# Designing a nanobody against a Rieske protein

A tryptophan on a strand stands out among the loops that form most of this binding site. The target is a Rieske (2Fe-2S) protein from Pseudomonadota, possibly a single domain of it, and the binder is a 120-residue nanobody.

Target sequence: MPDFKDVLPLDRIPPGKSTTVEVDGKTVALFNVDGTIHAIADACLHAGQSLGYGILQGKVVRCRAHGWRYDVTTGEIVGVPGSGVACYQARVENGQVQVAVA

Starting nanobody: QVQLQESGGGLVQPGGSLRLSCAASGSISSINIMGWYRQTPGNQRELVATIDPRDTPRYADSLKGRFTISRENAENTVYLQMNSLKPEDTAIYYCKYLELGSYAGFEQYWGQGTQVTVSS

Predicted complex (target, then binder):
């Protein structure tokens, strides 16, 4: 069973927005894509810049440092299927965004 | 400028195990992702597992729990431990090395592949 933890109220991350949270010692980026919350590891693979504070357009986030782009629904680097950051399960329960990192 | 050498493939009965290894040599960057992909005739290569520069593994959803990727950074070698093998796992397994550069540039290198055959 995934171990979901409450991380923030849903109304703090409206559609098209993103942010960064801490869950069980991991830094996780959250993205609201058309009402669905997606969670991936926050550190860009190249230089560690926060993806949660990147530029989100649709399901693609662009890292502000060096322009690396990720599909937030899978964690994959755009154009390089199979390579990317960890992708975590996320859900909404009772108005709270929950994430399982294990 | 990176060469990959896979080993550990072969013929195994269903339910058996194999451990693949891939040694990288040449101009190795510390900012790399290594991994394993597999391919059957007539199909595209599909992800099996990757391991990123922070040693975080990533698996295809259908394979998690049976396969484990690990890395020996001092030797630039990644391993794939494959357990509970099924005939559907029969494929050529390719090692991939992806080097991440500035300006969202990347270089990728593939090994020659190692055959895994699971048959009764």

All structures and outcomes here are computed, and none has been checked by experiment. Each trial edits the best design so far and is compared with it. Numbering is sequential along each chain rather than following an antibody scheme, and residues belong to the nanobody unless marked as the target's.

## 1. What do Ile28→Val, Gly101→Lys and Ser102→Arg do?

Predicted binding is essentially unchanged, so the starting design stays. Position 28 in CDR1 has no stable contact either way. In CDR3, Arg102 rests against target His66, which serine only grazed. Lys101 keeps glycine's backbone hydrogen bond to target Trp68 but loses the one to target His46.

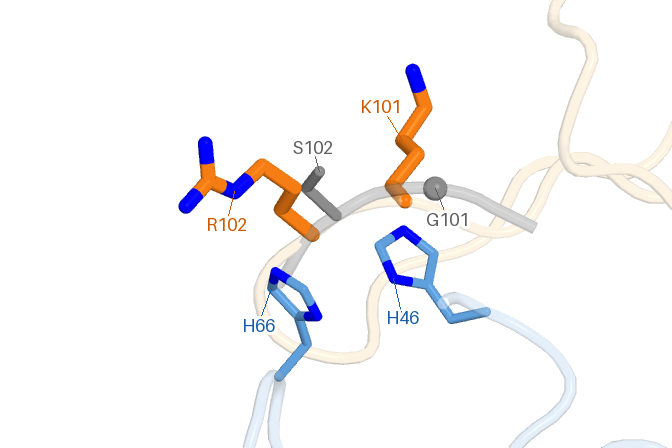
Gly101→Lys and Ser102→Arg near target His46 and His66, with old side chains in gray, new ones in orange and target residues in blue. Here and below, any dashes link polar atoms that lie close in one sampled model; only those that persist from model to model count as bonds in the text.

## 2. How do Ile31→Leu and Phe106→Leu fare?

The modelled interface holds level, and neither edit is kept. Leu31 in CDR1 meets target His46 as isoleucine did. In CDR3, the smaller Leu106 retains target Trp68 but no longer reaches target Val80. Tyr103 gains contacts while Leu100 loses some, so the shifts may cancel.

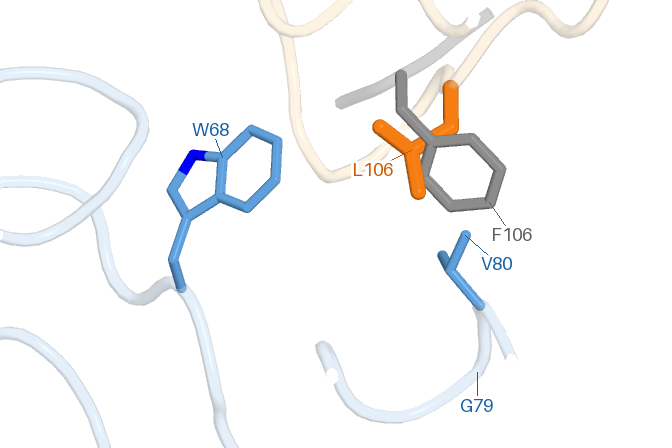
Phe106→Leu with target Trp68, Gly79 and Val80.

## 3. What follows from Arg54→Asp and Ala104→Leu?

The variant is predicted to bind more weakly and is dropped. It cannot be placed reliably, so only the old contacts offer clues. Arg54 in CDR2 just brushes the target, whereas Ala104 in CDR3 lies against target Trp68 and bonds backbone to backbone with target His66. Leucine may crowd that close approach, though the charge reversal at 54 could also matter.

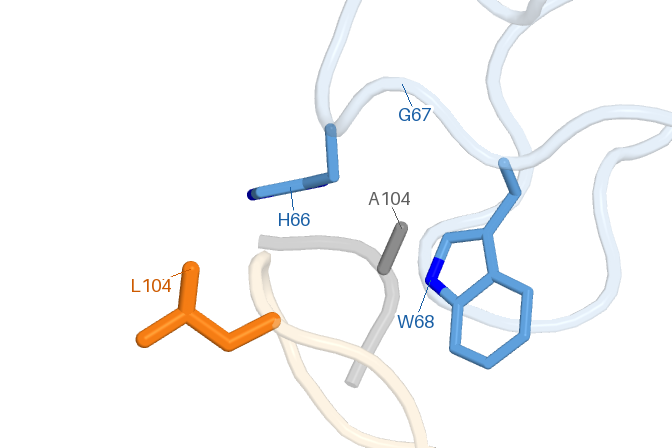
Ala104→Leu, overlaid on the earlier pose, with target His66, Gly67 and Trp68.

## 4. What about Gly101→Arg and Phe106→Trp?

Predicted binding hardly moves, and the starting design remains. Trp106 covers target Trp68 and Val80 as phenylalanine did, so the larger ring finds no new partner. Arg101 keeps the backbone hydrogen bond to target Trp68 and gives up the one to target His46.

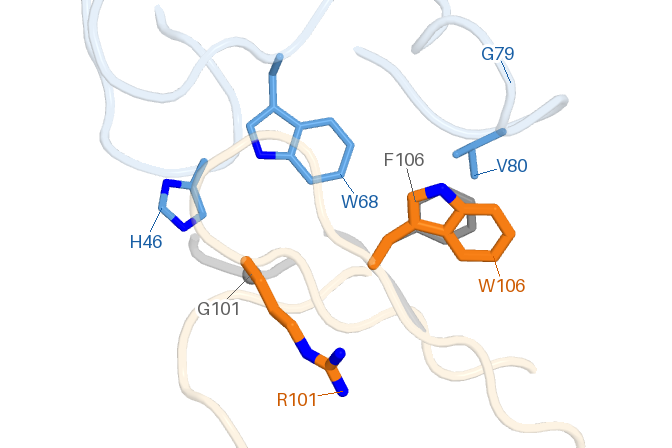
Phe106→Trp and Gly101→Arg with target His46, Trp68 and Val80.

## 5. What comes of Leu100→Glu and Ser102→Gln?

The modelled interface deteriorates, leaving no dependable pose, and the pair is discarded. Leu100 in CDR3 sits among target Leu45, His46 and Trp68, while Ser102 is peripheral. Burying a carboxylate in that largely nonpolar patch is the likelier cost, although the edits are not tested separately.

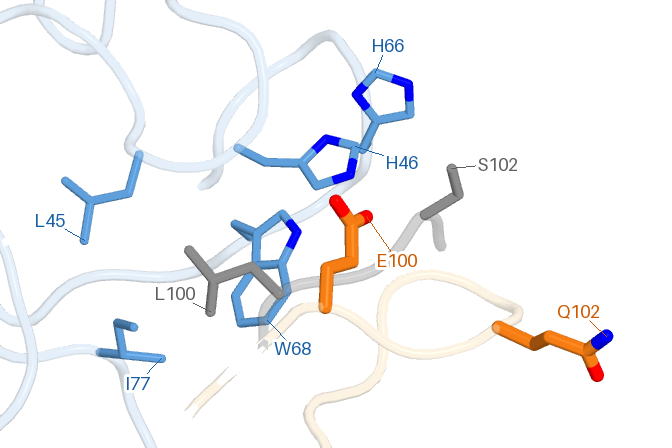
Leu100→Glu and Ser102→Gln, overlaid on the earlier pose, with target Leu45, His46, His66 and Trp68.

## 6. What do Pro53→Met and Gly105→Val bring?

Weaker binding is predicted, with no trustworthy pose, and both are dropped. Pro53 in CDR2 only skims target Leu45, as Gly105 in CDR3 does target Trp68, so contacts explain little. Replacing proline or glycine may alter loop shape.

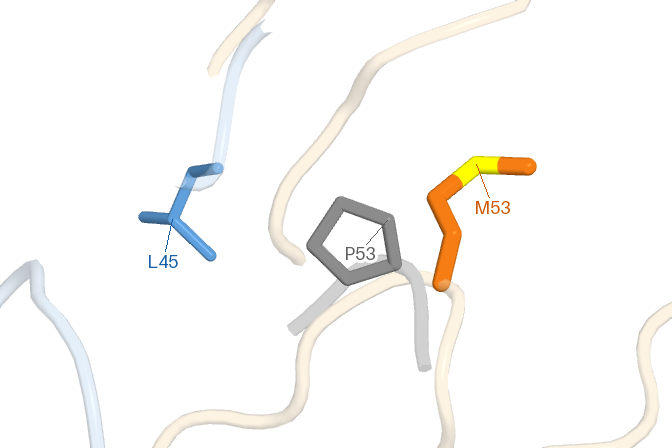
Pro53→Met beside target Leu45.

## 7. How do Ser102→Arg and Gln108→Glu compare?

The modelled interface is about as good as before, so neither is adopted. Arg102 again leans on target His66, while Arg58 loses a hydrogen bond to target Gly82. Position 108 in CDR3 stays at the fringe of target Val80, whether neutral or charged.

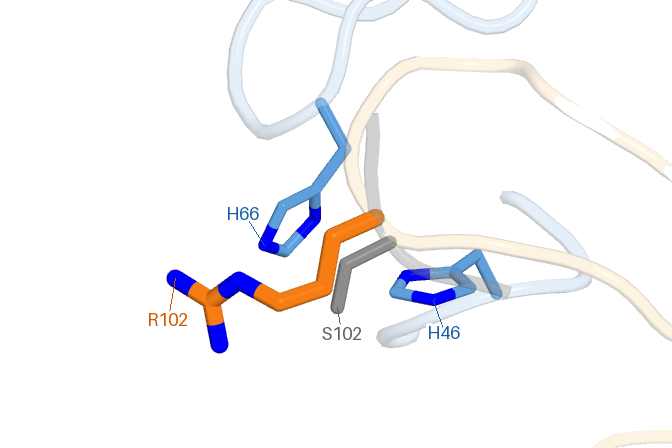
Ser102→Arg with target His46 and His66.

## 8. What happens with Asp52→Asn, Gly101→Lys and Gly105→Thr?

This variant is predicted to bind more tightly and becomes the best design so far. Asn52 in CDR2 keeps aspartate's contact with target Leu45 and adds a hydrogen bond to the backbone of target Gly84. Unlike a carboxylate, its amide can donate to a backbone carbonyl. Nearby, Thr50 bonds to target Gly82 and Pro53 settles against target Leu45.

Lys101 retains only its backbone bond to target Trp68, and Thr105 hardly meets the target. Asn52 is thus a plausible source of the gain, but it is not isolated.

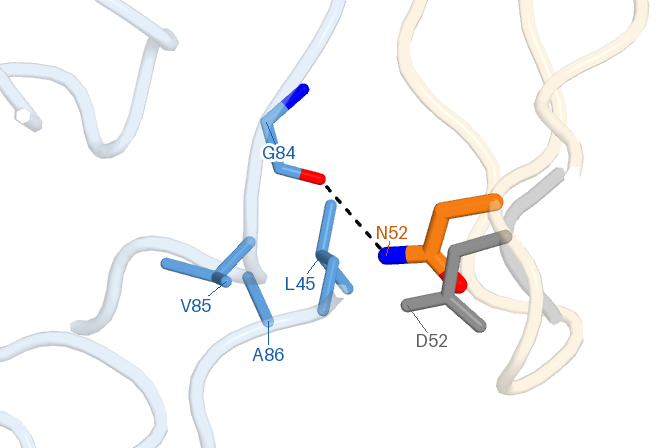
Asp52→Asn with target Leu45, Gly84, Val85 and Ala86.

## 9. What is the effect of Arg54→Tyr and Lys101→Ser?

Predicted binding stays level, so the trial 8 design stands. Tyr54 lies against target Ala43 and Leu45 and bonds to the backbone of target Cys44, engaging that loop more than arginine did. Ser101 restores the backbone bond to target His46. However, Ala104 loses its bond to target His66, perhaps offsetting these gains.

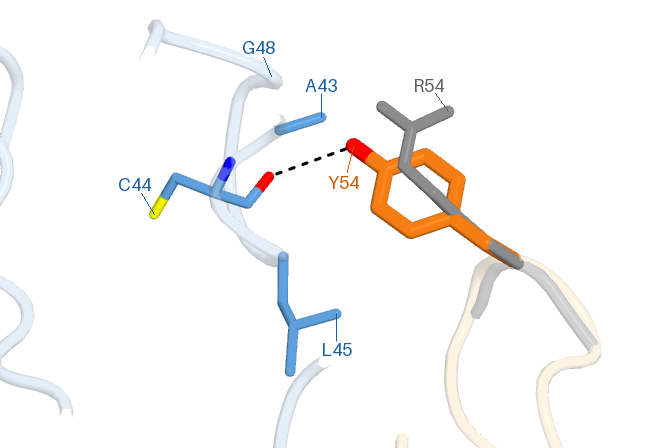
Arg54→Tyr with target Ala43, Cys44, Leu45 and Gly48.

## 10. Where do Arg58→Leu and Ala104→Met lead?

The modelled interface deteriorates, and both edits are set aside. Arg58 in CDR2 donates hydrogen bonds to the backbone of target Thr74 and Val85. Leucine cannot do this and simply touches target Gly82. Met104 contacts target Gly67 and Trp68 but forfeits the backbone bond to target His66, while Phe106 comes off target Trp68. Either edit could be responsible.

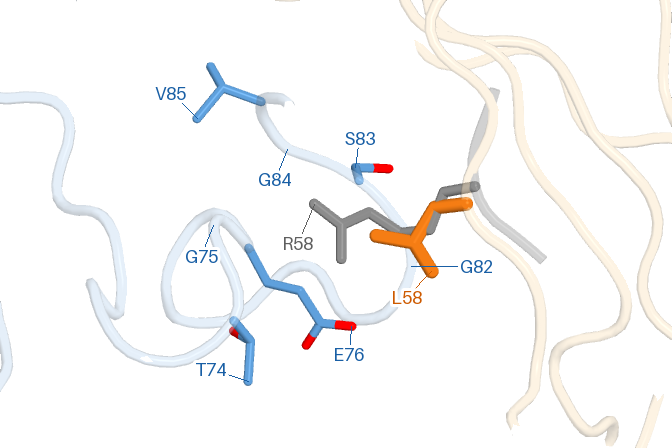
Arg58→Leu with target Thr74, Gly82, Gly84 and Val85.

## 11. What do Ser102→Ala and Tyr103→His change?

Predicted binding is much the same, and neither is retained. Ala102 lacks the backbone bond that Ser102 now makes to target His46, while Arg54 gains a bond to target Cys44. Position 103 in CDR3 only grazes target His66 with either ring, which may explain its tolerance.

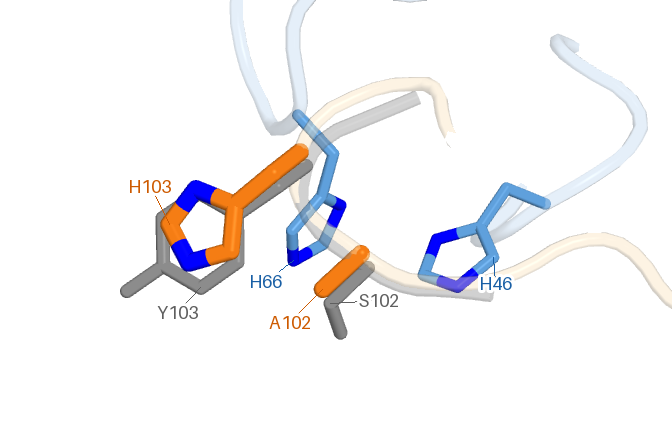
Ser102→Ala and Tyr103→His near target His46 and His66.

## 12. How do Ile33→Met and Lys101→Gly turn out?

The pair is predicted to bind more weakly and is not kept. Met33 in CDR1 adds target Leu45 to isoleucine's contact with target Ser83, and Gly101 preserves the backbone bond to target Trp68. These contacts do not explain the decline, though both replacements are more flexible.

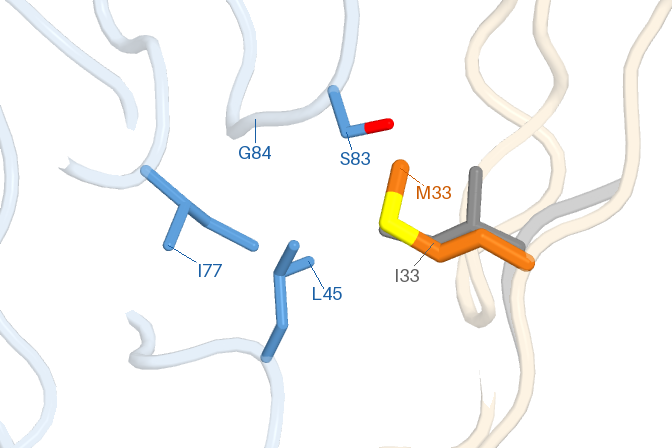
Ile33→Met with target Leu45, Ile77, Ser83 and Gly84.

## 13. What results from Ile31→Gly and Thr50→Ser?

The modelled interface shows no real change, so the trial 8 design continues. Ser50 in CDR2 preserves the hydroxyl and its bond to the backbone of target Gly82. Gly31 loses touch with target His46, but Leu100 picks up target His46 and Ile77, possibly compensating.

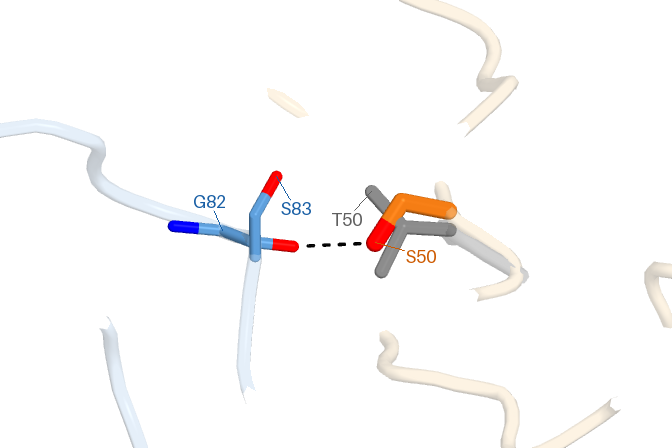
Thr50→Ser with target Gly82 and Ser83.

## 14. What happens with Arg58→Ala and Leu100→Gly?

Predicted binding is far weaker, no reliable pose emerges, and the variant is discarded. Alanine cannot make arginine's hydrogen bonds to target Thr74 and Val85, and glycine has no side chain to cover target Leu45 and Trp68. Polar and nonpolar anchors probably go together, so their shares are unknown.

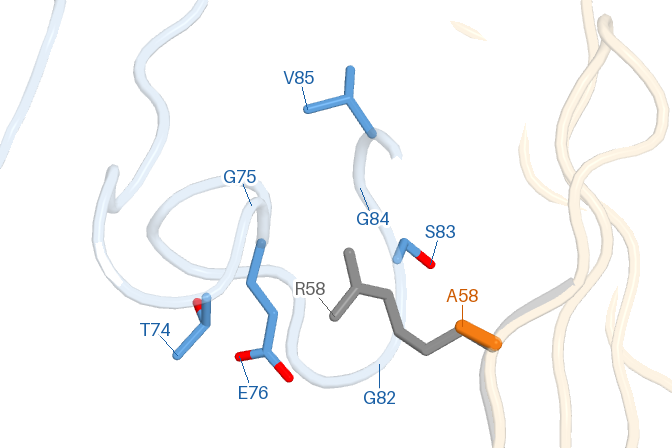
Arg58→Ala, overlaid on the earlier pose, with target Thr74, Glu76, Gly84 and Val85.

## 15. What do Thr56→Gln and Tyr103→Arg do?

The modelled interface improves, making this the best design so far. Gln56 in CDR2 keeps threonine's contact with target Ala86, and its longer side chain adds a hydrogen bond to that residue's backbone. Arg103, like tyrosine, only brushes target His66. The new bond is the visible explanation, but a contribution from the added charge cannot be excluded.

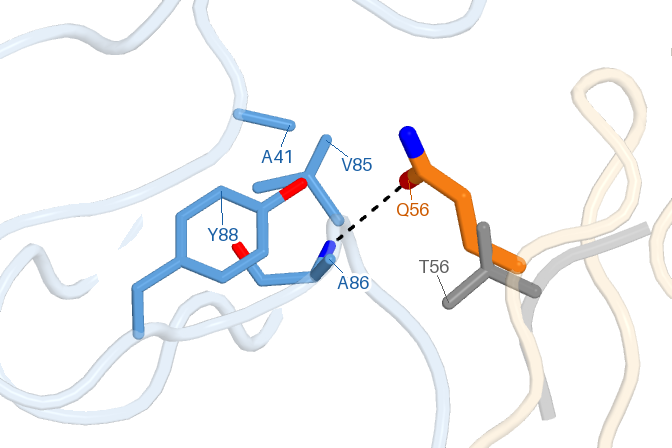
Thr56→Gln with target Ala41, Val85, Ala86 and Tyr88.

## 16. How do Asn52→Tyr and Arg54→Gly fare?

The modelled interface deteriorates sharply, so the trial 15 design stays. Tyr52 still touches target Leu45 and bonds to target Gly84, but Gly54 gives up the contacts Arg54 now has with target Ala43 and Leu45. Ile33 and Pro53 also lose contacts, and Gln56 loses its bond to target Ala86. Extra bulk at 52, flexibility at 54, or both may unsettle CDR2.

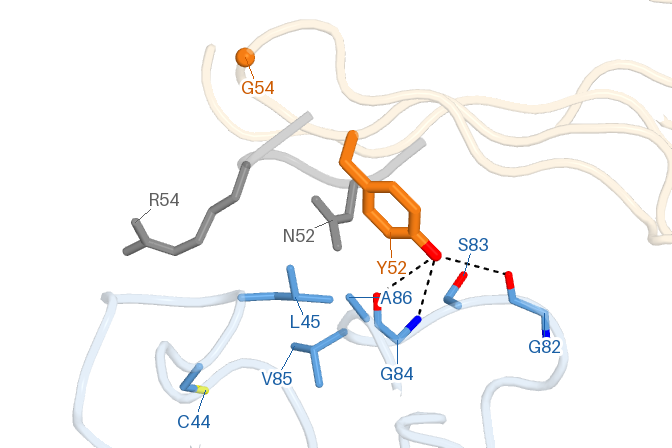
Asn52→Tyr and Arg54→Gly with target Cys44, Leu45, Gly84 and Ala86.

## 17. What comes of Ile28→Val and Arg54→Tyr?

Predicted binding is about equal, and neither edit is carried forward. Position 28 still has no lasting contact. Tyr54 covers target Ala43 and Leu45 as arginine does, suggesting that a ring and a long chain serve similarly here.

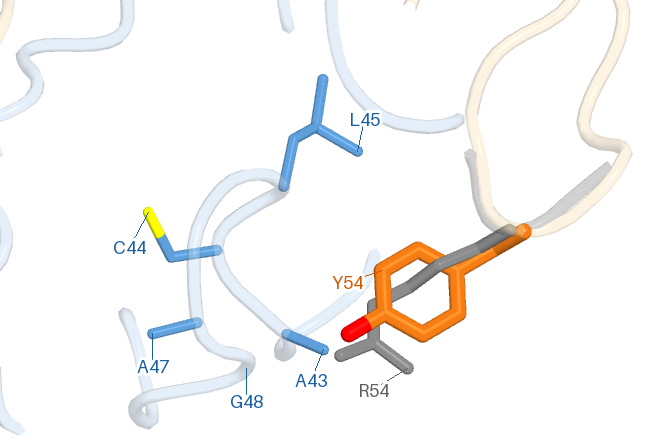
Arg54→Tyr with target Ala43, Cys44 and Leu45.

## 18. What follows from Ile31→Ala and Arg54→Tyr?

The variant is predicted to bind more tightly, and both edits are kept. Ala31 still touches target His46, and Tyr54 takes over arginine's contacts. Leu100 gains target His46 and Ile77, while framework Tyr37 loses its bond to target Pro81.

Since Tyr54 brings no gain in trials 9 and 17, alanine may matter, perhaps by making room for Leu100 without leaving target His46. It is never tried alone, and the same Leu100 contacts appear without benefit in trials 13 and 16.

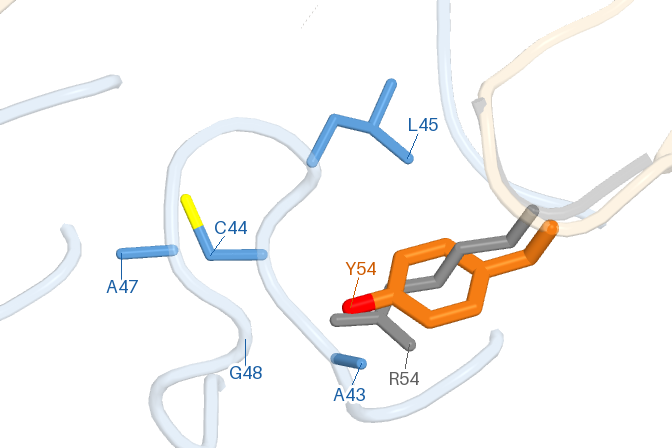
Arg54→Tyr with target Ala43, Leu45, Ala47 and Gly48.

## The overall best design

The trial 18 design is predicted to bind far more tightly than the start, with a confidently modelled interface. It carries Ile31→Ala, Asp52→Asn, Arg54→Tyr, Thr56→Gln, Gly101→Lys, Tyr103→Arg and Gly105→Thr.

Final nanobody: QVQLQESGGGLVQPGGSLRLSCAASGSISSANIMGWYRQTPGNQRELVATINPYDQPRYADSLKGRFTISRENAENTVYLQMNSLKPEDTAIYYCKYLELKSRATFEQYWGQGTQVTVSS

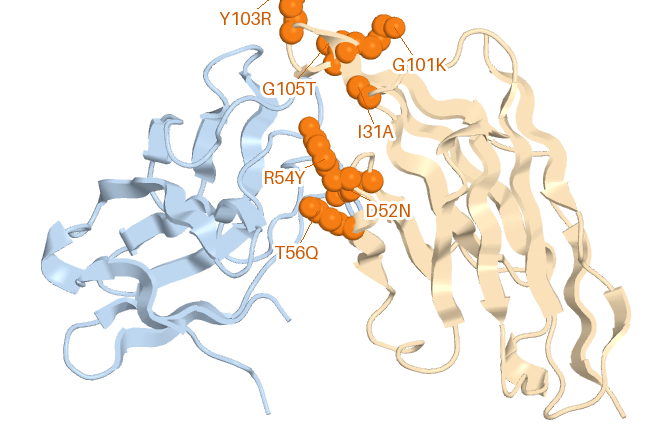
The whole final complex, with the target in pale blue, the binder in pale orange and side chains that differ from the start as orange spheres.

## What this target wants from a binder

The predictions favor nonpolar cover for target Leu45, His46, Trp68, Ile77 and Val80. Leu100 is central, supported by Ile33, Pro53, Leu98 and Phe106, although 106 also accepts leucine or tryptophan. Small alanines suit 31 and 104, the latter leaving the backbone bonded to target His66. Position 54 takes tyrosine or arginine against target Ala43 and Leu45.

They also favor CDR2 side chains that hydrogen-bond to the target's backbone: a hydroxyl at 50 for target Gly82, asparagine at 52 for target Gly84, glutamine at 56 for target Ala86, and arginine at 58 for target Thr74, Gly75 and Val85. Positions 101 and 102 bond through their own backbones and, like 103, accept varied side chains.

With the caution that all come from combined edits, the predictions argue against removing Arg58 or Pro53, putting glutamate or glycine at 100, enlarging Ala104, placing aspartate at 54, or pairing a bulky 52 with glycine at 54.